The target is poly-beta-1,6-N-acetyl-D-glucosamine N-deacetylase from Planctomycetota.

Target sequence: MSRLSSSCRKLALRAYYHGTAPFRSRMRDRLAAEGRVPVCVLFYHRVADTHPNSWSMTNAQFKQQIHWLQKHAEIVPLSEVQRRIESGHNDRIAVAITFDDGYADNCDQAIPYLIENKIPATYFVTHDSVVNQRSFPQDIAEGIPLRPNTLDQIREMAGSGIEIGAHTRTHCNVAAITDPAVLVDEIVTASRELSDLIGQPIKYFAFPYGTPNTMSAEAVRLAKQAGMQGVCSAFGAYNWPGQDPYHIRRIHGDPQFIRLKNWLTLDRRKFSVGVDFQFTPTDLSLPPVIAPITTAPGTITPAAGSLS

Starting minibinder: PRTYPDDDLDRMTDDQALRFIALFGEFYATQKRIVREYGGDSALTDRKAEAAFAEFFRRAVAIAYEGRQ

The predicted pose of the binder on its target:
Amino acid sequence: MSRLSSSCRKLALRAYYHGTAPFRSRMRDRLAAEGRVPVCVLFYHRVADTHPNSWSMTNAQFKQQIHWLQKHAEIVPLSEVQRRIESGHNDRIAVAITFDDGYADNCDQAIPYLIENKIPATYFVTHDSVVNQRSFPQDIAEGIPLRPNTLDQIREMAGSGIEIGAHTRTHCNVAAITDPAVLVDEIVTASRELSDLIGQPIKYFAFPYGTPNTMSAEAVRLAKQAGMQGVCSAFGAYNWPGQDPYHIRRIHGDPQFIRLKNWLTLDRRKFSVGVDFQFTPTDLSLPPVIAPITTAPGTITPAAGSLS
Amino acid sequence: PRTYPDDDLDRMTDDQALRFIALFGEFYATQKRIVREYGGDSALTDRKAEAAFAEFFRRAVAIAYEGRQ
């Protein structure tokens, strides 16, 4: 029933995309002249041709999207996203690519494709899944315990130009944590362990679920104190020049290609999403100072001055 | 297992979606008429097209949000 009833909505989306295109183009030109084109960050989960679900896409779909991005956008790392937000200036469509969770299937074609084409991406890993080879609870509940990445896969992609980020120890709802020691363990301790295991710094953290009510101000302060360079949400917002560069906002990489193209060529319905967002306090008392995560061998070990 | 923000167009009923689509037919006809009537003056054509788009956009959003106010 629901899949057959979606045909009208798919057609409506096509009509919206094509019907608004000239006006989206004029809006982009105006924003570009003002240096205020927002920067997009995409998040994907699983790219695979087997066991499809609502959070996966085929390898062909993924390659089609990446090919389109190469032709129509500037694909940049997260650090460049932040630089443009902080500078208050961006005059073109720019996009960063991220992945969450750590599904082994991504190493079959998607990650090799990005590496071969020298496309920057940030891969957010759930520590417990990779280290203990623990399948994700939602996949177990659906009867198909999909495999997480192995540590060797993570090391290999890190050595080949894919940035590794942290996605908590257990894929928890961070805002539901009532014990400061657990919050430190989920975010800081787990990330330091991951950094040591892969021999690379962990500069970015992505909130599991990434919605306003699953994130907290205390987690952001912890990440800053630990020397992380940014945190990522996932509630479908643009990154506007002049916003807080520490909070990187993300839009999901939708297998419905027209929807993705609509968002990346600037959908005015999305312009107000998250503009006034603030992380919610949870009233936890945090430790006063945390040693920077970048203490892994062969990494940058900056002085604590940037933590002030 | 993933919770993404919904696209408001995904929440439309079949009836809303069909009326939404029909609105684009009306909008295309309006844009063609504006170009035909004012196409010799690009500044005026652009102003008329933008005004028509603003009205169309309000109507399209109103259809998509029916029953959610």

Every structure and binding effect we discuss is computed rather than measured.

## Candidate 1: D7L, L9F, F57M

The predicted effect of D7L, L9F and F57M on affinity is beneficial. In the binder's opening loop, position 7 trades salt bridges with the target's R259 and R269 for packing against Y16. Position 9 keeps target L13 and Y16, leaves R269 and gains A12. In the second helix, position 57 lets go of target Y16 and R268 but keeps R269.

The binder shifts, and its more hydrophobic loop may suit the patch around Y16, although we cannot credit any one change. This candidate becomes our reference, the best design so far and the one we build on.

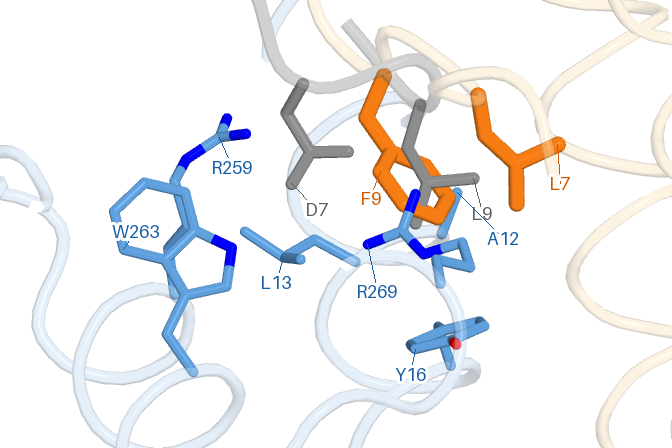
L9F and D7L, with old side chains in gray, new ones in orange, and target residues including A12, L13, Y16 and R259 in blue. Here and below, any dashes link polar atoms that lie close in one sampled model; the text follows the consensus of the predictions, so the two can differ.

## Candidate 2: L7S

L7S leaves the binder's predicted hold far looser than the reference's. Leucine rests against the target's Y16, whereas serine only grazes R259, and the binder shifts. A small polar side chain probably cannot replace leucine's hydrophobic surface, so we keep L7.

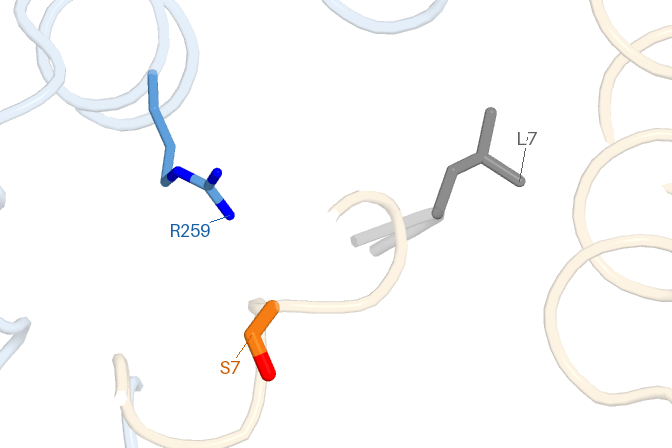
L7S near target R259, with the old binder laid onto the new pose.

## Candidate 3: Y4W

Against the reference, Y4W is predicted to bind far more weakly. This loop tyrosine lies against the target's R268 and R269, while tryptophan keeps only R269. Contacts along the binder's first helix also rearrange. The larger ring may fit poorly against the arginine pair.

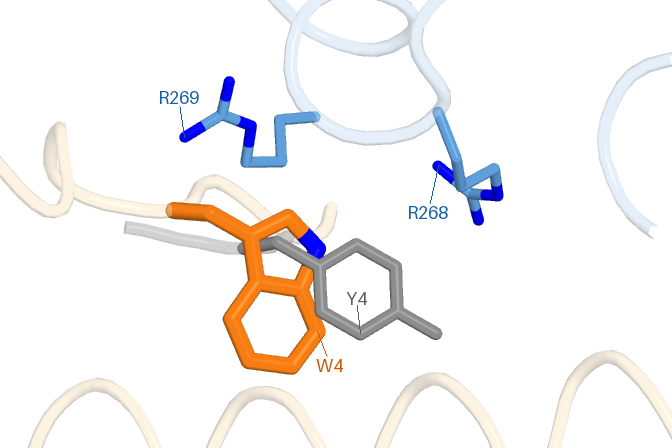
Y4W beside target R268 and R269.

## Candidate 4: D10I, M12W, T45Q

D10I, M12W and T45Q are expected to impair binding severely. In the reference, loop residues D10 and M12 make backbone hydrogen bonds with the target's R9, and D10 also pairs with R259. T45, in the second helix, touches target R26. The candidate cannot be placed reliably, so we have no new contacts to explain the loss.

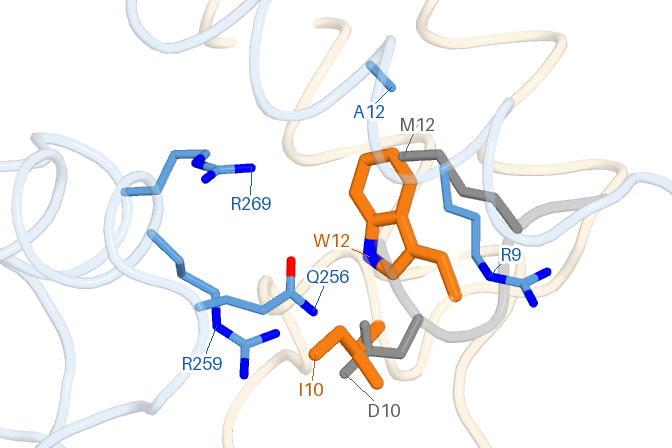
D10I and M12W, with target residues including R9 and R259.

## Candidate 5: Y4Q, D6Y, K32W

The computed effect of Y4Q, D6Y and K32W on affinity is strongly detrimental. Y4Q removes the ring that meets the target's R268 and R269. Binder D6, in the loop, only brushes target R269 in the reference, as first-helix K32 does P22. With an uncertain pose and simultaneous changes, this result alone cannot assign blame.

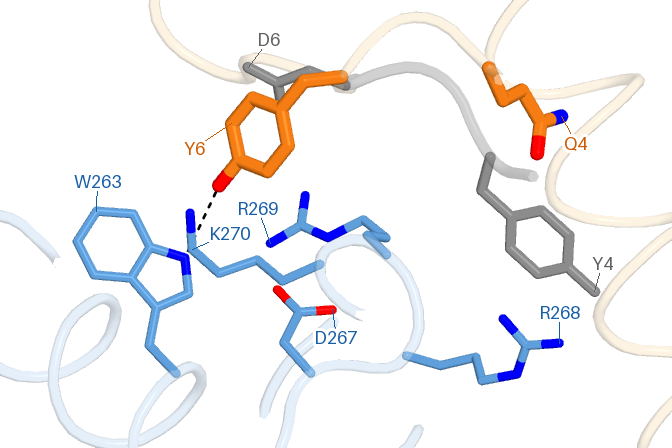
D6Y and Y4Q, with target residues including R268, R269 and K270.

## Candidate 6: D6Y

D6Y alone leaves the modelled hold far looser. It is therefore enough to cause a large loss, though its earlier companions may also do harm. No dependable pose emerges, and the aspartate's marginal contact with target R269 explains little. Perhaps its negative charge matters near that arginine, or it helps shape the loop.

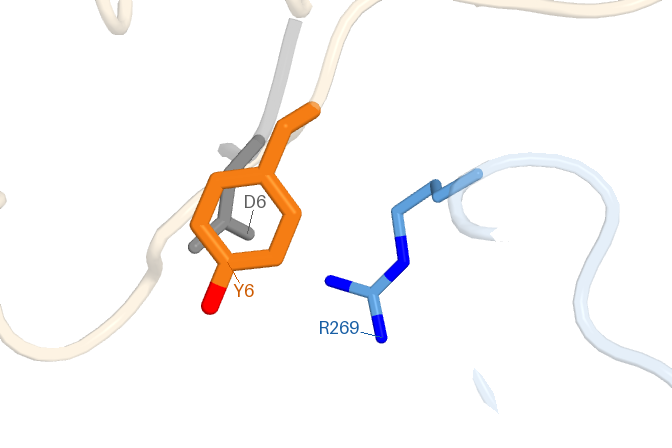
D6Y near target R269.

## Candidate 7: E50P

Compared with the reference, E50P is far weaker in predicted binding. The glutamate, in the second helix, packs against the target's R268 and forms a salt bridge with it. The proline variant has no trustworthy placement. Proline removes both the charge and a backbone hydrogen-bond donor, so it plausibly costs the bridge and disturbs the helix.

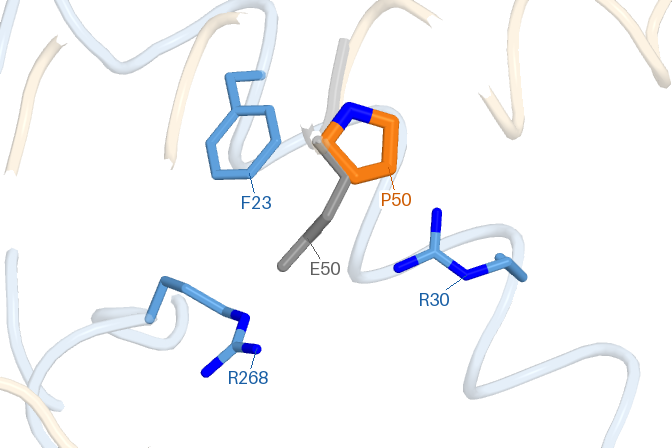
E50P laid onto the earlier design's pose, with target F23, R30 and R268.

## Candidate 8: D10R

D10R is a probable improvement in modelled binding. The loop aspartate has a salt bridge to the target's R259 and a backbone hydrogen bond to R9, yet the arginine hardly reaches R9. Binder L7 and F9 also lose their packing on target Y16 in this model. The contacts do not explain the gain. We carry D10R into the new reference.

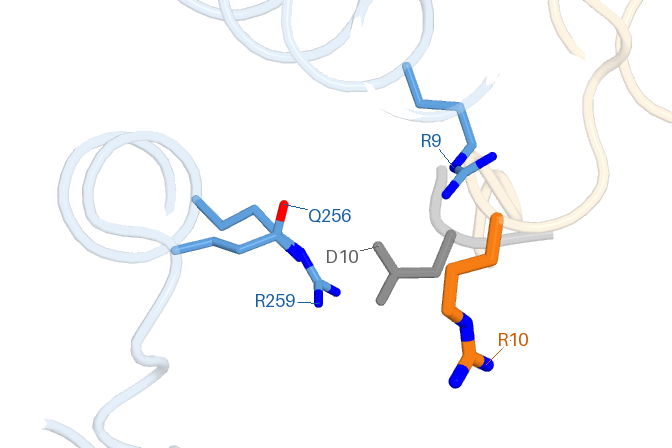
D10R with target R9, Q256 and R259.

## Candidate 9: V35K

For V35K, the predicted effect on affinity is highly detrimental. This first-helix valine only skims the target's R26, and lysine finds no lasting partner as the binder shifts. Positive charge near R26 may be unwelcome, or valine may support the binder's own fold.

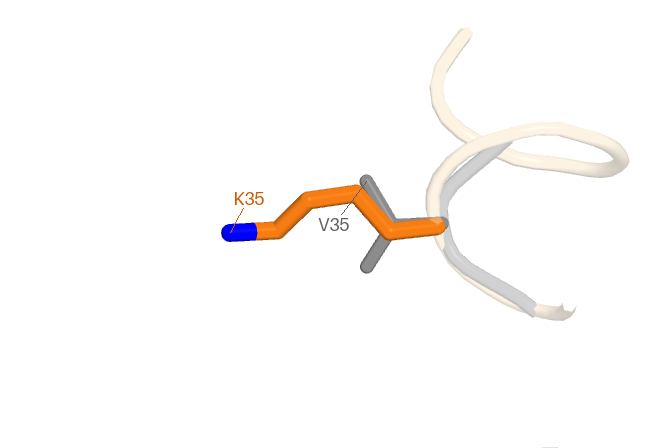
V35K, with the old binder laid onto the new pose and no target residue close enough to draw.

## Candidate 10: P1W, I21L, T45Y

P1W, I21L and T45Y leave the expected hold far looser. In the reference, the terminal P1 has no stable target contact, I21 in the first helix sits against target L11, A12 and A15, and T45 meets R26. That hydrophobic patch may prefer isoleucine's shape, but the new pose is unresolved and the changes cannot be separated.

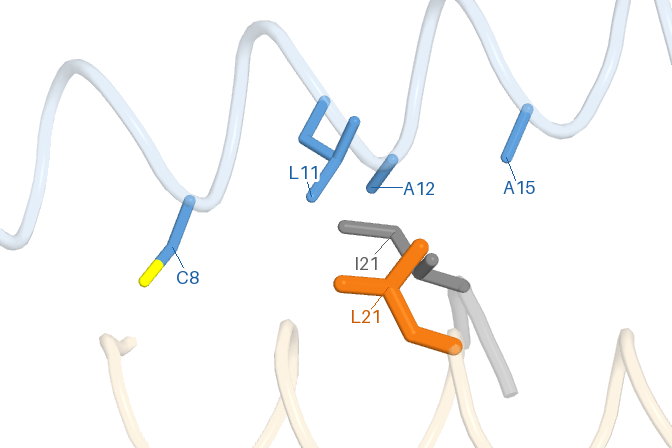
I21L among target C8, L11, A12 and A15.

## Candidate 11: F24A

Set against the reference, F24A is predicted to bind more strongly. The first-helix phenylalanine touches the target's A15 and Y16, and alanine keeps just A15. Elsewhere, binder F56 gains packing on target T20, and binder R10 gains a backbone hydrogen bond to R9. A small, helix-friendly residue may let the surrounding surfaces settle together. F24A joins the reference.

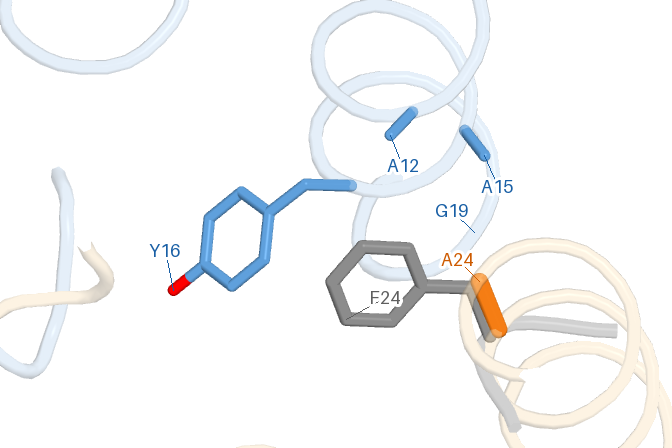
F24A facing target A12, A15, Y16 and G19.

## Candidate 12: Q31V, K32A, F53Y

With Q31V, K32A and F53Y, the prediction is a large impairment. In the reference, first-helix Q31 and K32 cover the target's F23 and P22 respectively, while second-helix F53 spans F23 and R268. The candidate binds in a different pose: Y53 meets target L11, R14 and A15, V31 grazes L4, and A32 has no steady partner. Disturbing the packing around F23 may be what dislodges the binder.

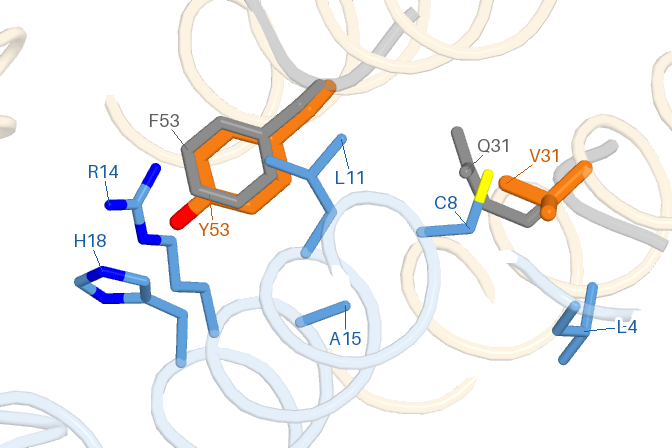
F53Y and Q31V, with the old binder laid onto the new pose, near target L4, L11, R14 and A15.

## Candidate 13: F9I, M12W, F56Y

The modelled effect of F9I, M12W and F56Y on affinity is detrimental. In the loop, I9 keeps the target's L13 but exchanges A12 and Y16 for R9. W12 packs and hydrogen-bonds with that same arginine, which methionine scarcely reaches. In the second helix, Y56 keeps target Y16 and loses T20. Binder D6 also loses the salt bridge to target R269 that it has in the current reference. Together, the losses seem to outweigh the gains.

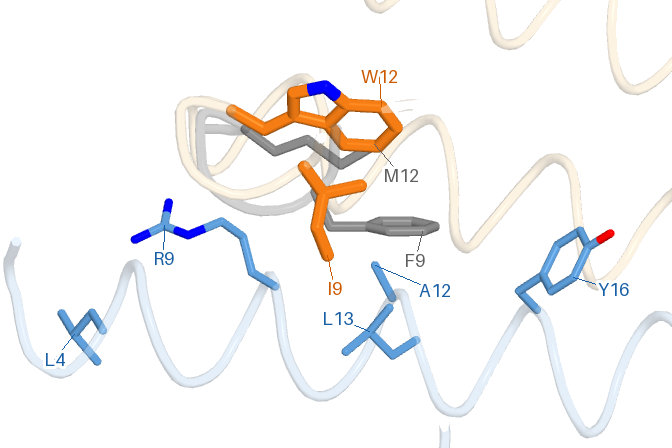
F9I and M12W, with target residues including R9, A12, L13 and Y16.

## Candidate 14: M57E

M57E loosens the predicted hold. Like methionine, glutamate lies against the target's R269, and it adds a salt bridge, so the contacts alone would suggest a gain. One possibility is that stripping water from the carboxylate costs more than the bridge returns.

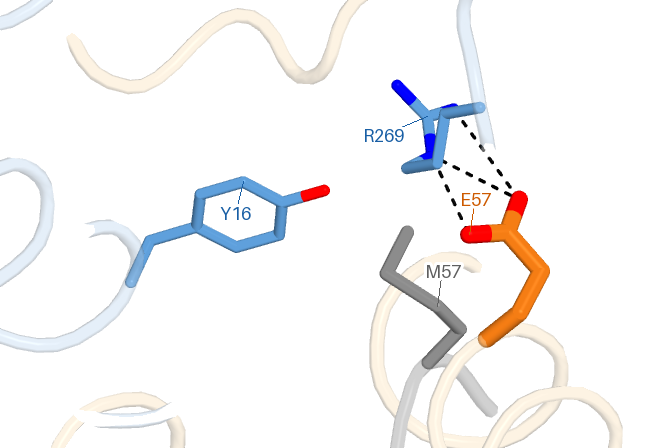
M57E with target Y16 and R269.

## Candidate 15: F9V, D14S, E50A

Relative to the reference, F9V, D14S and E50A give weaker computed binding. V9 keeps the target's A12 and L13 but falls short of Y16. In the first helix, S14 replaces packing on target S5 and C8 with hydrogen bonds to S5. A50 gives up the salt bridge to target R268 and only brushes F23. Both smaller residues at position 9 lose Y16, although neither is tested alone.

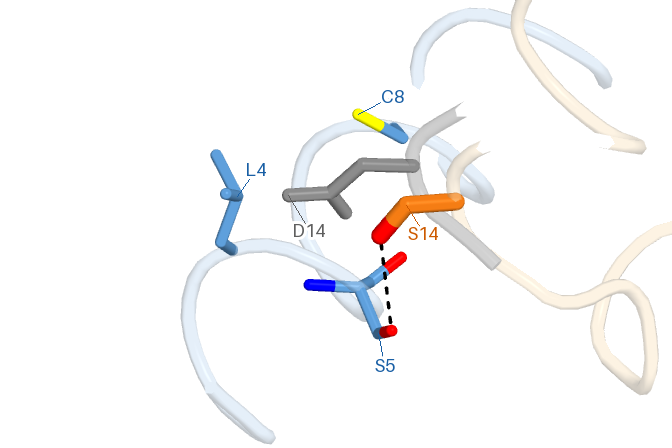
D14S beside target L4, S5 and C8.

## Candidate 16: T3N

T3N is probably a wash for predicted binding. The loop threonine packs against the target's S272, while asparagine hydrogen-bonds to it. One modest contact appears to replace another, and the reference keeps T3.

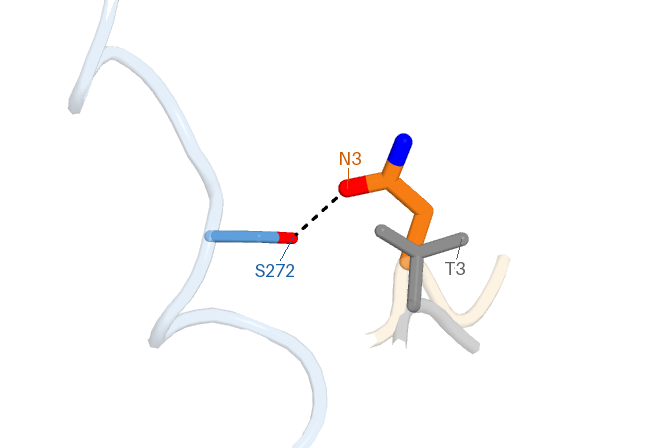
T3N beside target S272.

## Candidate 17: R11N

From R11N, essentially no effect on affinity is expected. Both side chains at this loop position make only glancing contact with the target's R9, which probably leaves little to gain or lose. The reference stands.

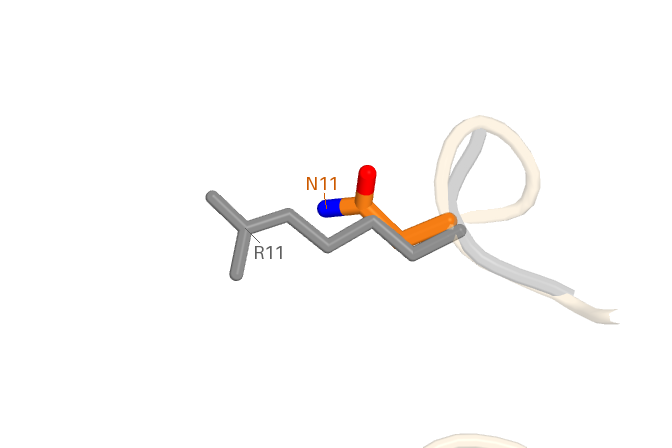
R11N, with no target residue close enough to draw.

## What this target wants

Our best design is candidate 11, which carries D7L, L9F, D10R, F24A and F57M and is predicted to bind far better than the start.

Final sequence: PRTYPDLDFRRMTDDQALRFIALAGEFYATQKRIVREYGGDSALTDRKAEAAFAEFMRRAVAIAYEGRQ

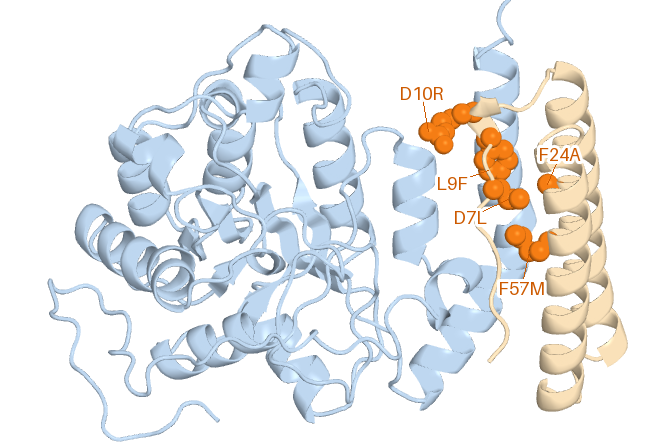
The final complex, with the target in pale blue, the binder in pale orange and side chains that differ from the start as orange spheres.

The predictions favor hydrophobic cover along the target helix that runs through A12, Y16 and F23. The binder's loop supplies L7 and an aromatic F9, both on target Y16 in the final model. The first helix adds F20 and I21 around target A12, with a small alanine preferred to phenylalanine at 24. Further along, binder F27, Q31, A49 and F53 surround target F23, and F56 meets Y16 and T20. For most of these positions, the evidence comes from modelled contacts or grouped changes.

Around the target's R268 and R269, the predictions favor tyrosine at binder position 4, acidic residues at 6 and 50, and neutral methionine over glutamate at 57. Charge matching alone is a poor guide, since arginine also beats a salt-bridging aspartate at 10. Positions 3 and 11 tolerate asparagine.

The single changes argue most strongly against tryptophan at 4, tyrosine at 6, serine at 7, lysine at 35 and proline in the helix at 50.